# Reading the interface of a minibinder for the MunI regulatory protein

The target is the bacterial MunI regulatory protein.

Target sequence: MPKASVKTIFGTALRSLREERGYSQEHLAERAGLHRNYVGGVERGERNIALENIVKLAQALSVRAKDLFDALP

Starting binder sequence: SEEDYKALEEIFKRYGEKASFIKDPRLRRLFYEARISILGQAIAQLESEGLKSPLSKEVYEDMVKLRKRYKEAKAKV

Computed backbone of the complex, before any changes:
């Protein structure tokens, strides 16, 4: 399975949650303690995301880490 | 398979990331397989770290439950 395709699916989910909260990529990165370029790269499917950073992003978005992967009805 | 992931990406960009938006059962099954795989990687990483904090244990349990839900959904496709 191409890893780039999985990255794109995850990045789309991250962007959706961020936009629901009205956060810019910079603001989300600041809240998560990450660089803005890192958040942008993840959203565009250009980067893998480490588990530690998944947790940081989830906390910054006030969701559980699983919510970044949950697309069930 | 590469074309299939592109089709999924286009669905999600247009409508949002929900399994209900994927009408083609072959694409829906592929999506579930991808989710099961990435959750499996996250679970394995947490297991290798030894679940040393309450937060890691909570994340681990949530990922295991979610992977099970995806497996159940895949079986019904």
């Amino acid at each position: 399975m191409p890893k780039a395709s999985v990255k794109t699916i995850f990045g789309t989910a991250l962007r959706s949650l961020r936009e629901e909260r009205g956060y810019s990529q910079e603001h989300l990165a600041e809240r998560a303690g990450l660089h803005r370029n890192y958040v942008g790269g993840v959203e565009r499917g250009e980067r893998n995301i480490a588990l530690e950073n998944i947790v940081k992003l989830a906390q910054a978005l006030s969701v559980r880490a699983k919510d970044l992967f949950d697309a069930l009805p | 398979s590469e074309e299939d992931y592109k089709a999924l990406e286009e669905i999600f960009k247009r409508y949002g990331e929900k399994a209900s938006f994927i009408k083609d059962p072959r694409l829906r099954r592929l999506f579930y397989e991808a989710r099961i795989s990435i959750l499996g990687q996250a679970i394995a990483q947490l297991e290798s770290e030894g679940l040393k904090s309450p937060l890691s244990k909570e994340v681990y349990e949530d990922m295991v439950k979610l992977r099970k839900r995806y497996k159940e959904a895949k079986a019904k496709v």

Every structure and outcome here is computed rather than measured, so the effects are plausible but unverified.

## 1. R35A

Binder R35, on helix 2, lies against target F69 and hydrogen-bonds to its backbone, so what does R35A do? It is predicted to weaken binding. The model cannot place the variant reliably, perhaps because alanine has neither the reach nor the side-chain donors of arginine. The starting design remains the template, meaning the best design so far.

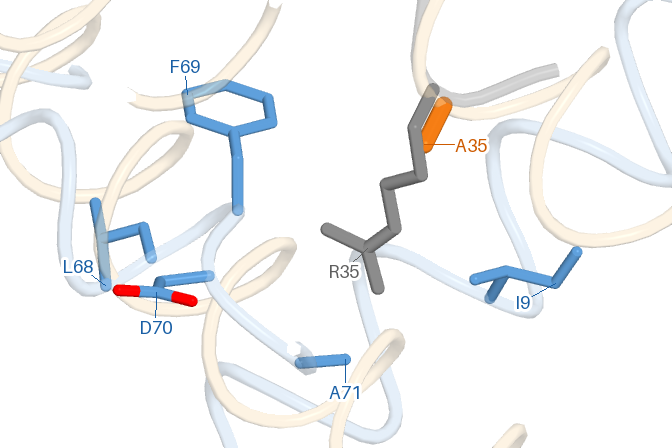
R35A overlaid on the template's pose near target I9 and L68 to A71, with the old side chain gray, the new one orange and target residues blue. The close-ups each come from a single predicted structure, whose polar contacts are dashed; the text follows the consensus of the predictions, so the two can differ.

## 2. E9Q and R69V

Binder E9 grazes target T8, while binder R69 forms a salt bridge with target D70 and touches L72. What follows from E9Q with R69V? The modelled interface deteriorates, leaving no dependable pose. Losing the salt bridge is a plausible cause, though neither substitution is isolated.

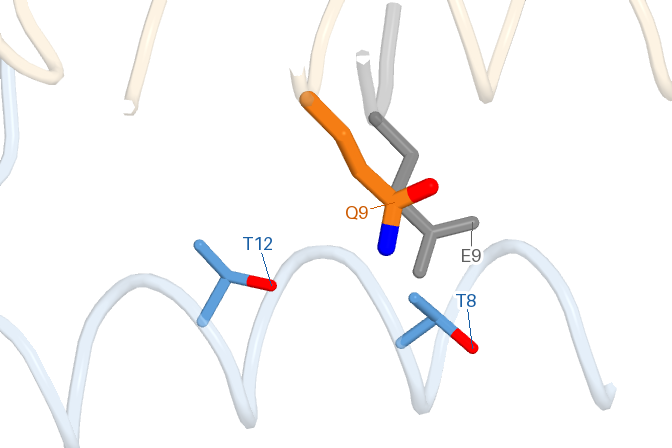
E9Q beside target T8 and T12.

## 3. E9Y

How does E9Y fare alone, at that same glancing contact with target T8? It is computed to be unfavorable, and the binder's placement becomes uncertain. So light a contact does not explain the result.

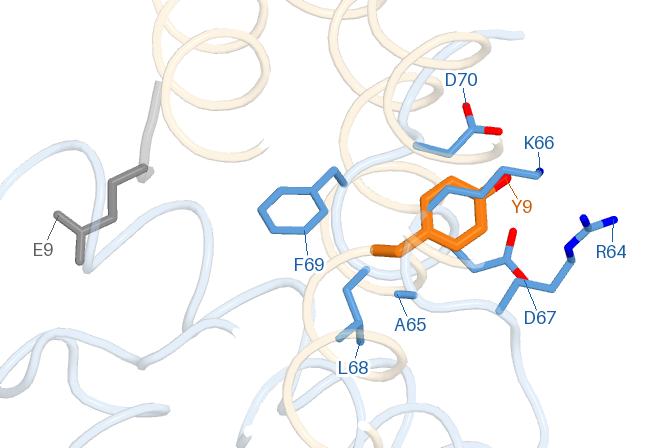
E9Y overlaid on the template's pose, with target R64 to D70 drawn.

## 4. L66M

On helix 3, binder L66 rests against target K66, F69 and D70. What happens with L66M? The variant is predicted to bind more weakly, with no trustworthy pose. Both residues are hydrophobic, so leucine's branched, less flexible shape may be what counts.

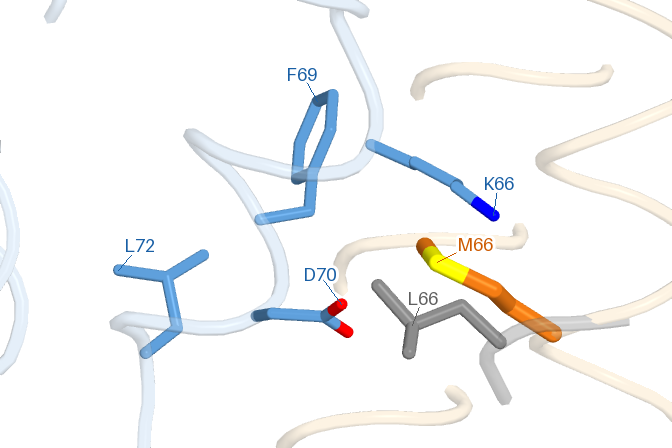
L66M among target K66, F69, D70 and L72.

## 5. Y70L

Binder Y70 hydrogen-bonds to the backbone of target F69 and A71 and leans on L72. Where does Y70L lead? Predicted binding weakens, and the new contacts cannot be established. Leucine may be a poor stand-in for a broad aromatic ring here.

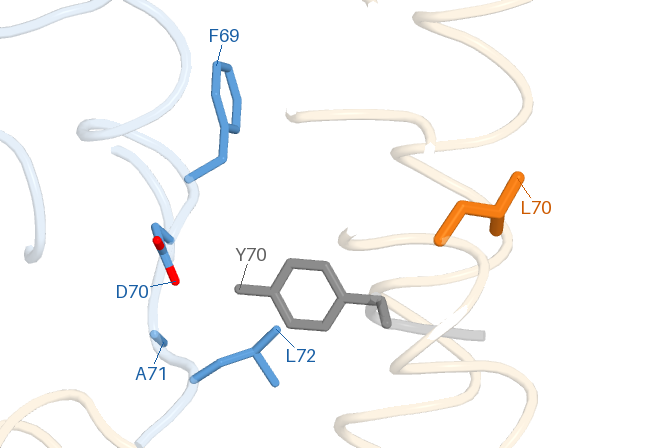
Y70L overlaid on the template's pose beside target F69 to L72.

## 6. R69E

What if R69E reverses the binder charge that pairs with target D70, next to L72? The substitution is computed to be unfavorable. No convincing complex emerges, and a likely reason is that two acids would now face each other.

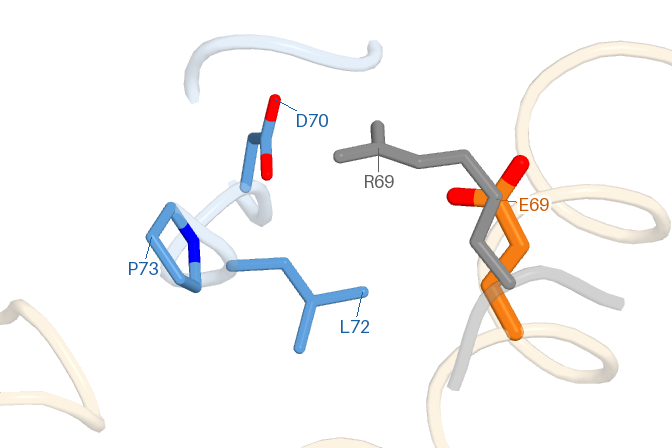
R69E near target D70, L72 and P73.

## 7. Y32E

Binder Y32, on helix 2, covers target L72. How does the interface respond to Y32E? It deteriorates in the model, which finds no settled arrangement. A carboxylate prefers water and probably makes a poor partner for leucine.

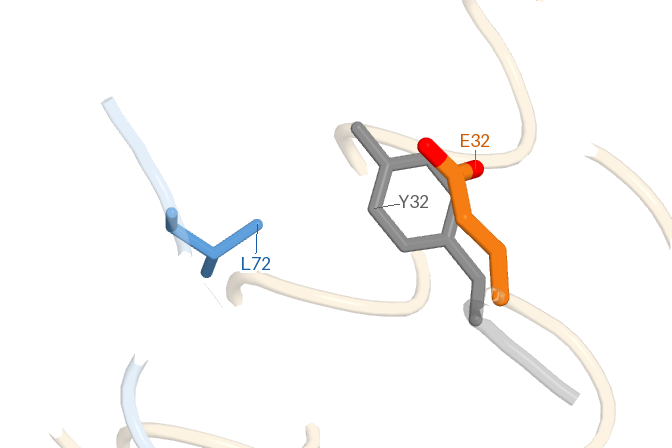
Y32E overlaid on the template's pose beside target L72.

## 8. M63R

Binder M63 reaches from helix 3 to target A65, K66 and F69. What should we expect of M63R? This design is predicted to bind more weakly. Its pose is unreliable, but arginine would presumably bring a charge into largely nonpolar surroundings, close to a positive lysine.

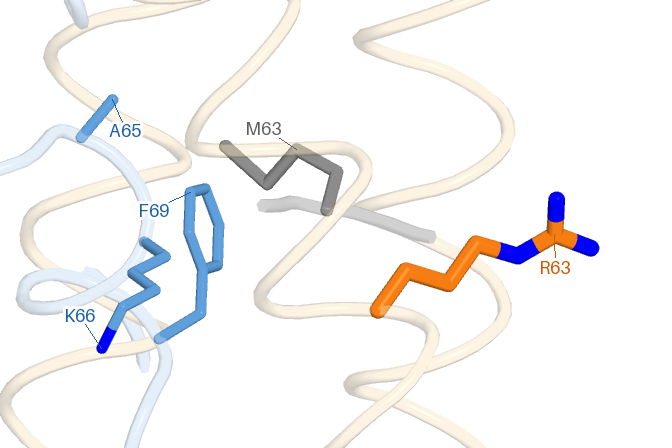
M63R overlaid on the template's pose near target A65, K66 and F69.

## 9. Y5K

On helix 1, binder Y5 sits against target S5 and I9. What comes of Y5K? The change is computed to be unfavorable and leaves the docking in doubt. A slender, charged lysine may cover this surface less well than a ring.

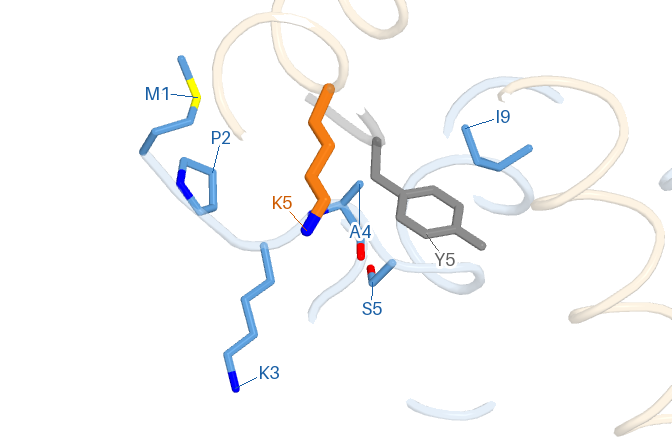
Y5K with target M1 to S5 and I9.

## 10. M63F

What does M63F do where the binder's methionine meets target A65, K66 and F69? The modelled interface improves greatly. Phenylalanine touches the same residues, and binder E58 gains packing against target R64. With the partners at position 63 unchanged, the likely benefit is fit: a rigid, nonpolar ring may fill the space beside target F69 more completely. This variant becomes the template.

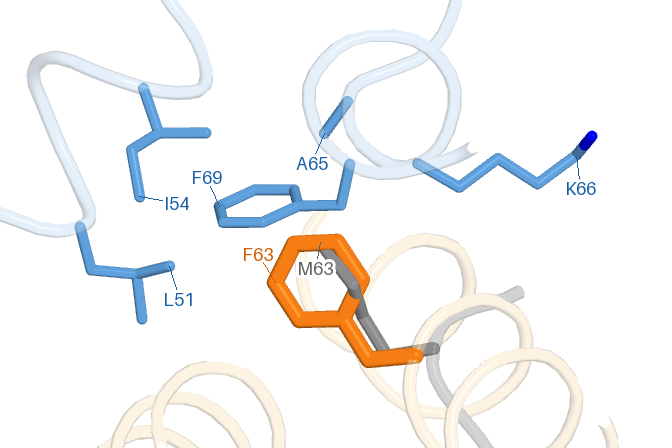
M63F among target L51, I54, A65, K66 and F69.

## 11. D62K and F63M

Binder D62 makes a salt bridge with target R64 and touches K66, while binder F63 meets target A65, K66 and F69. How do D62K and F63M act together? They are predicted to weaken binding sharply, and no credible pose remains. Undoing the previous gain could suffice to explain this, although lysine may also repel target R64.

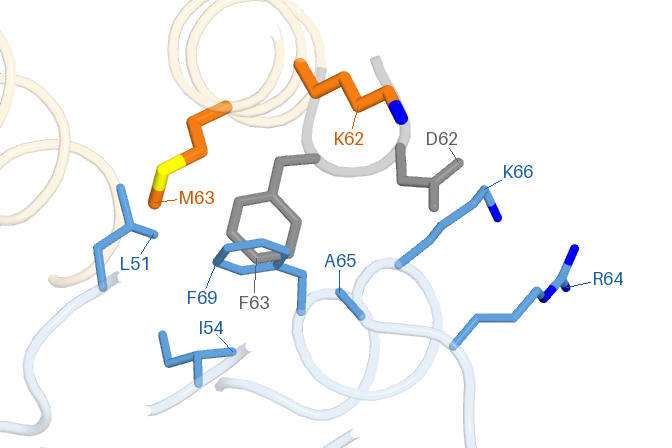
D62K and F63M near target L51, I54, R64, A65, K66 and F69.

## 12. A19G and L55R

Binder loop residue A19 shares a backbone hydrogen bond with target A71, and binder L55, on helix 3, touches target V55. What about A19G with L55R? The pair is computed to be strongly unfavorable, with the binding geometry unresolved. Glycine can still make that bond but may loosen the loop, while arginine may suit valine poorly. Either could be responsible.

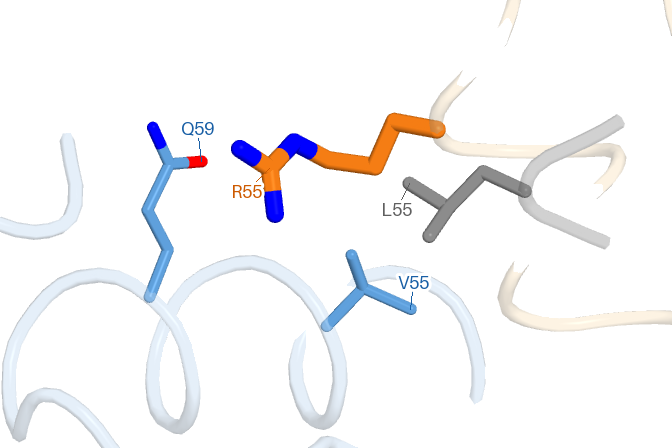
L55R beside target V55 and Q59.

## 13. E9Q and F31S

Binder E9 contacts target T8, and binder F31, on helix 2, lies across target I9 and A71. What is the effect of E9Q plus F31S? The modelled interface deteriorates badly and has no reliable pose. Removing the ring's hydrophobic cover is a reasonable suspect, but E9Q may contribute.

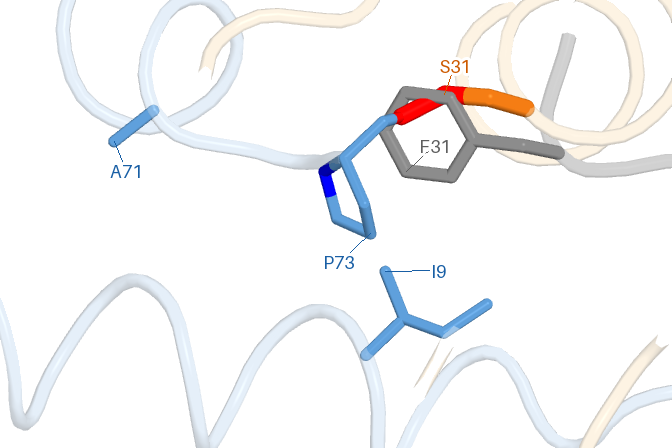
F31S near target I9, A71 and P73.

## 14. R35I

How does R35I play out where the binder's arginine touches target F69 and bonds to its backbone? The variant is predicted to bind far more weakly and cannot be placed with confidence. Isoleucine offers more bulk than alanine, yet both lose ground, suggesting that the site depends on arginine's length and hydrogen bonding.

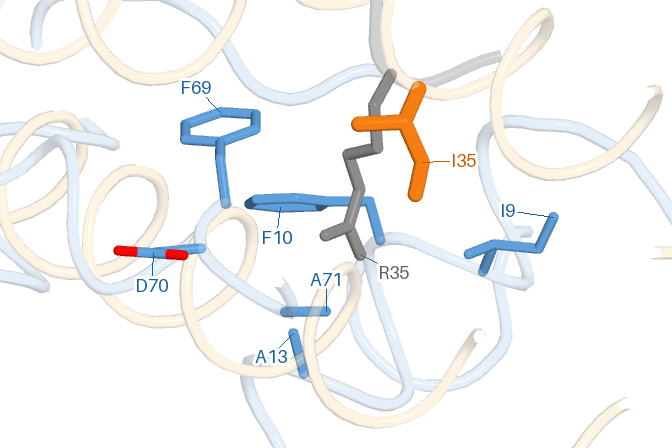
R35I overlaid on the template's pose near target I9, F10, A13 and F69 to A71.

## 15. D62L and F63S

Binder D62 pairs with target R64, and binder F63 nestles against target A65, K66 and F69. What do D62L and F63S bring? Together they are computed to be highly unfavorable, yielding no clear pose. Leucine cannot form the salt bridge and serine probably leaves a hollow, but their shares of the loss cannot be separated.

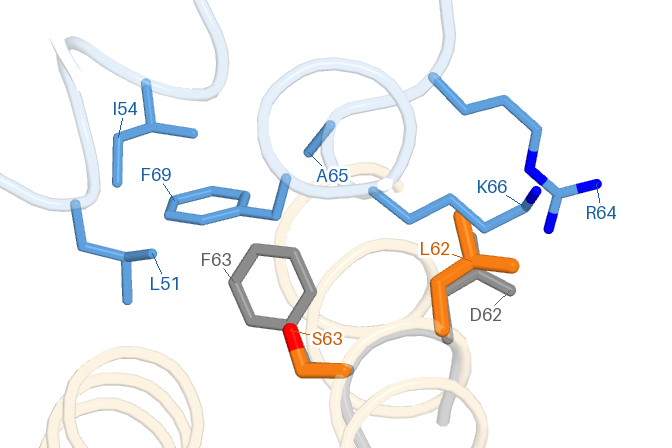
D62L and F63S overlaid on the template's pose near target R64, A65, K66 and F69.

## 16. I38Q

Binder I38, on helix 2, contacts the hydrophobic target residues V6 and F69. Which way does I38Q go? It is predicted to strengthen binding greatly. Glutamine keeps both contacts, while binder E2 gains packing against target A4 and binder E9 loses its packing against target T8.

These shifts do not explain so large a gain. Glutamine's unbranched stem may fit better, but no new hydrogen bond appears. I38Q joins M63F in the template.

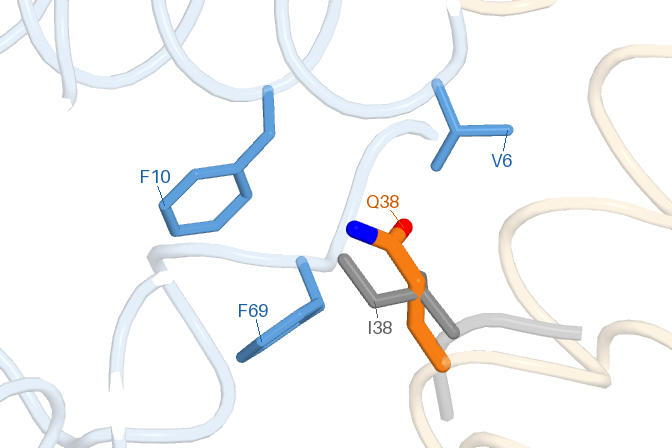
I38Q among target V6, F10 and F69.

## 17. F12V and E17A

Binder F12, on helix 1, touches target I9, and binder loop residue E17 touches target A13 and A71. What happens when F12V and E17A shrink both? The design is predicted to bind more tightly. The valine meets target T8, I9 and T12, and the alanine meets target I9, T12 and A13. Binder Y5 trades target A4 for M1 and P2, binder E9 picks up target A4, and binder E2 leaves target K3 and A4.

Smaller side chains may let this region settle closer to the target helix, though neither substitution can be credited alone. Both enter the template.

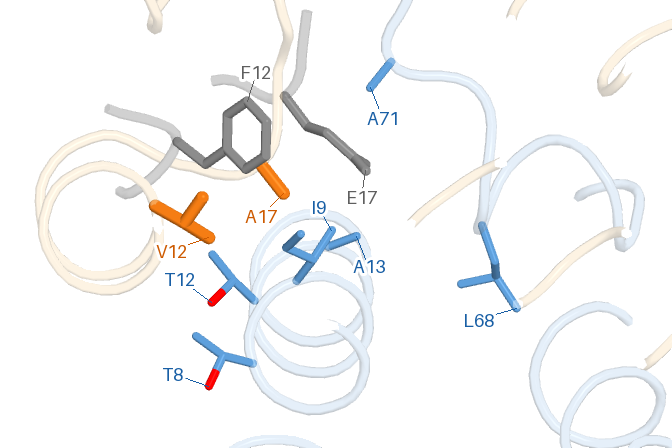
F12V and E17A near target T8, I9, T12, A13, L68 and A71.

## 18. Y70F

Binder Y70 still bonds to the backbone of target F69 and A71 and rests on L72. What does removing its hydroxyl with Y70F do? Predicted binding is essentially unchanged. Phenylalanine only brushes target F69, while binder L66 gains contact with target K66. The hydrogen bonds therefore seem dispensable here. The loss with leucine hints that the ring matters more, though that trial used an earlier template. Tyrosine stays.

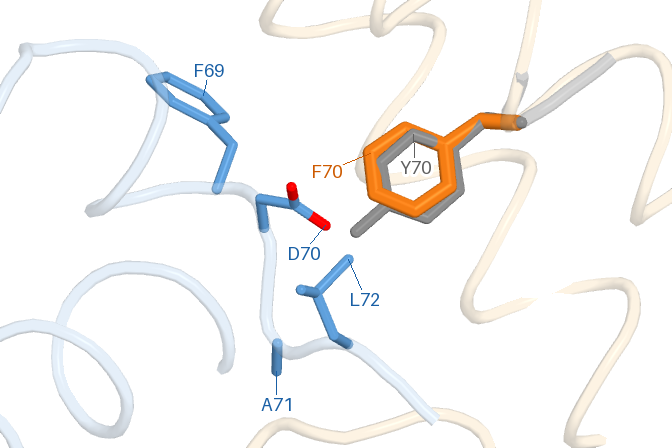
Y70F beside target F69 to L72.

## 19. E9D

Binder E9 now lies against target A4, S5 and T8, hydrogen-bonding to that serine's side chain and backbone. How does E9D compare? It is computed to be about neutral. Aspartate keeps the side-chain bond and touches target S5 and T8, while binder E33 replaces L30 against target M1. A shorter acid apparently serves about as well, and the template keeps glutamate.

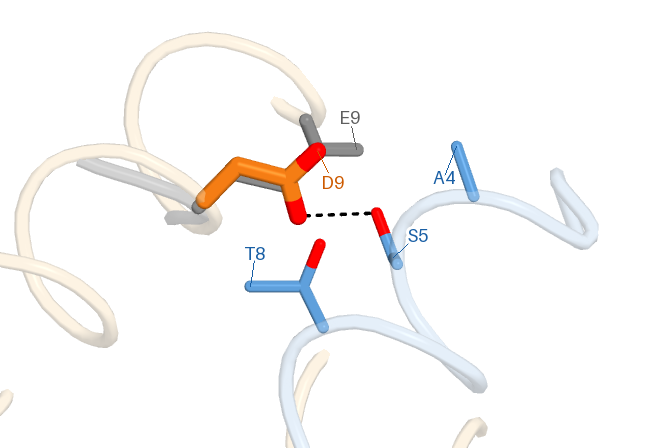
E9D near target A4, S5 and T8.

## What this target wants from a binder

The best design overall comes from trial 17. It carries F12V, E17A, I38Q and M63F and is predicted to bind far more tightly than the start.

Final binder sequence: SEEDYKALEEIVKRYGAKASFIKDPRLRRLFYEARISQLGQAIAQLESEGLKSPLSKEVYEDFVKLRKRYKEAKAKV

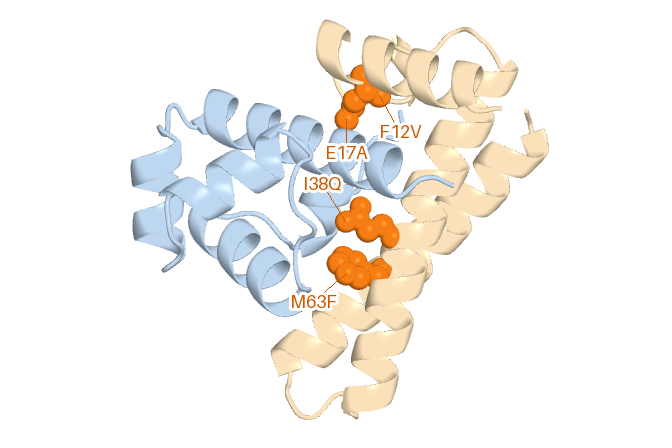
The final complex, with the target pale blue, the binder pale orange and side chains that differ from the start as orange spheres.

The predictions favor surrounding target F69 with well-fitted binder side chains: phenylalanine at 63, glutamine at 38, leucine at 66, and an arginine at 35 that reaches the target backbone. They also favor keeping rings at binder positions 5, 32 and 70, and a positive residue at 69 facing target D70. Evidence from paired substitutions is less direct, but supports small nonpolar residues at binder positions 12 and 17 and keeping binder A19, F31, L55 and D62. Binder position 9 accepts either acid.

The predictions argue against charge at binder positions 5, 32 and 63, an acid opposite target D70, tyrosine at binder position 9, and short nonpolar replacements for binder R35. Hydrophobicity alone is a poor guide, since the model prefers glutamine to isoleucine even beside target V6 and F69.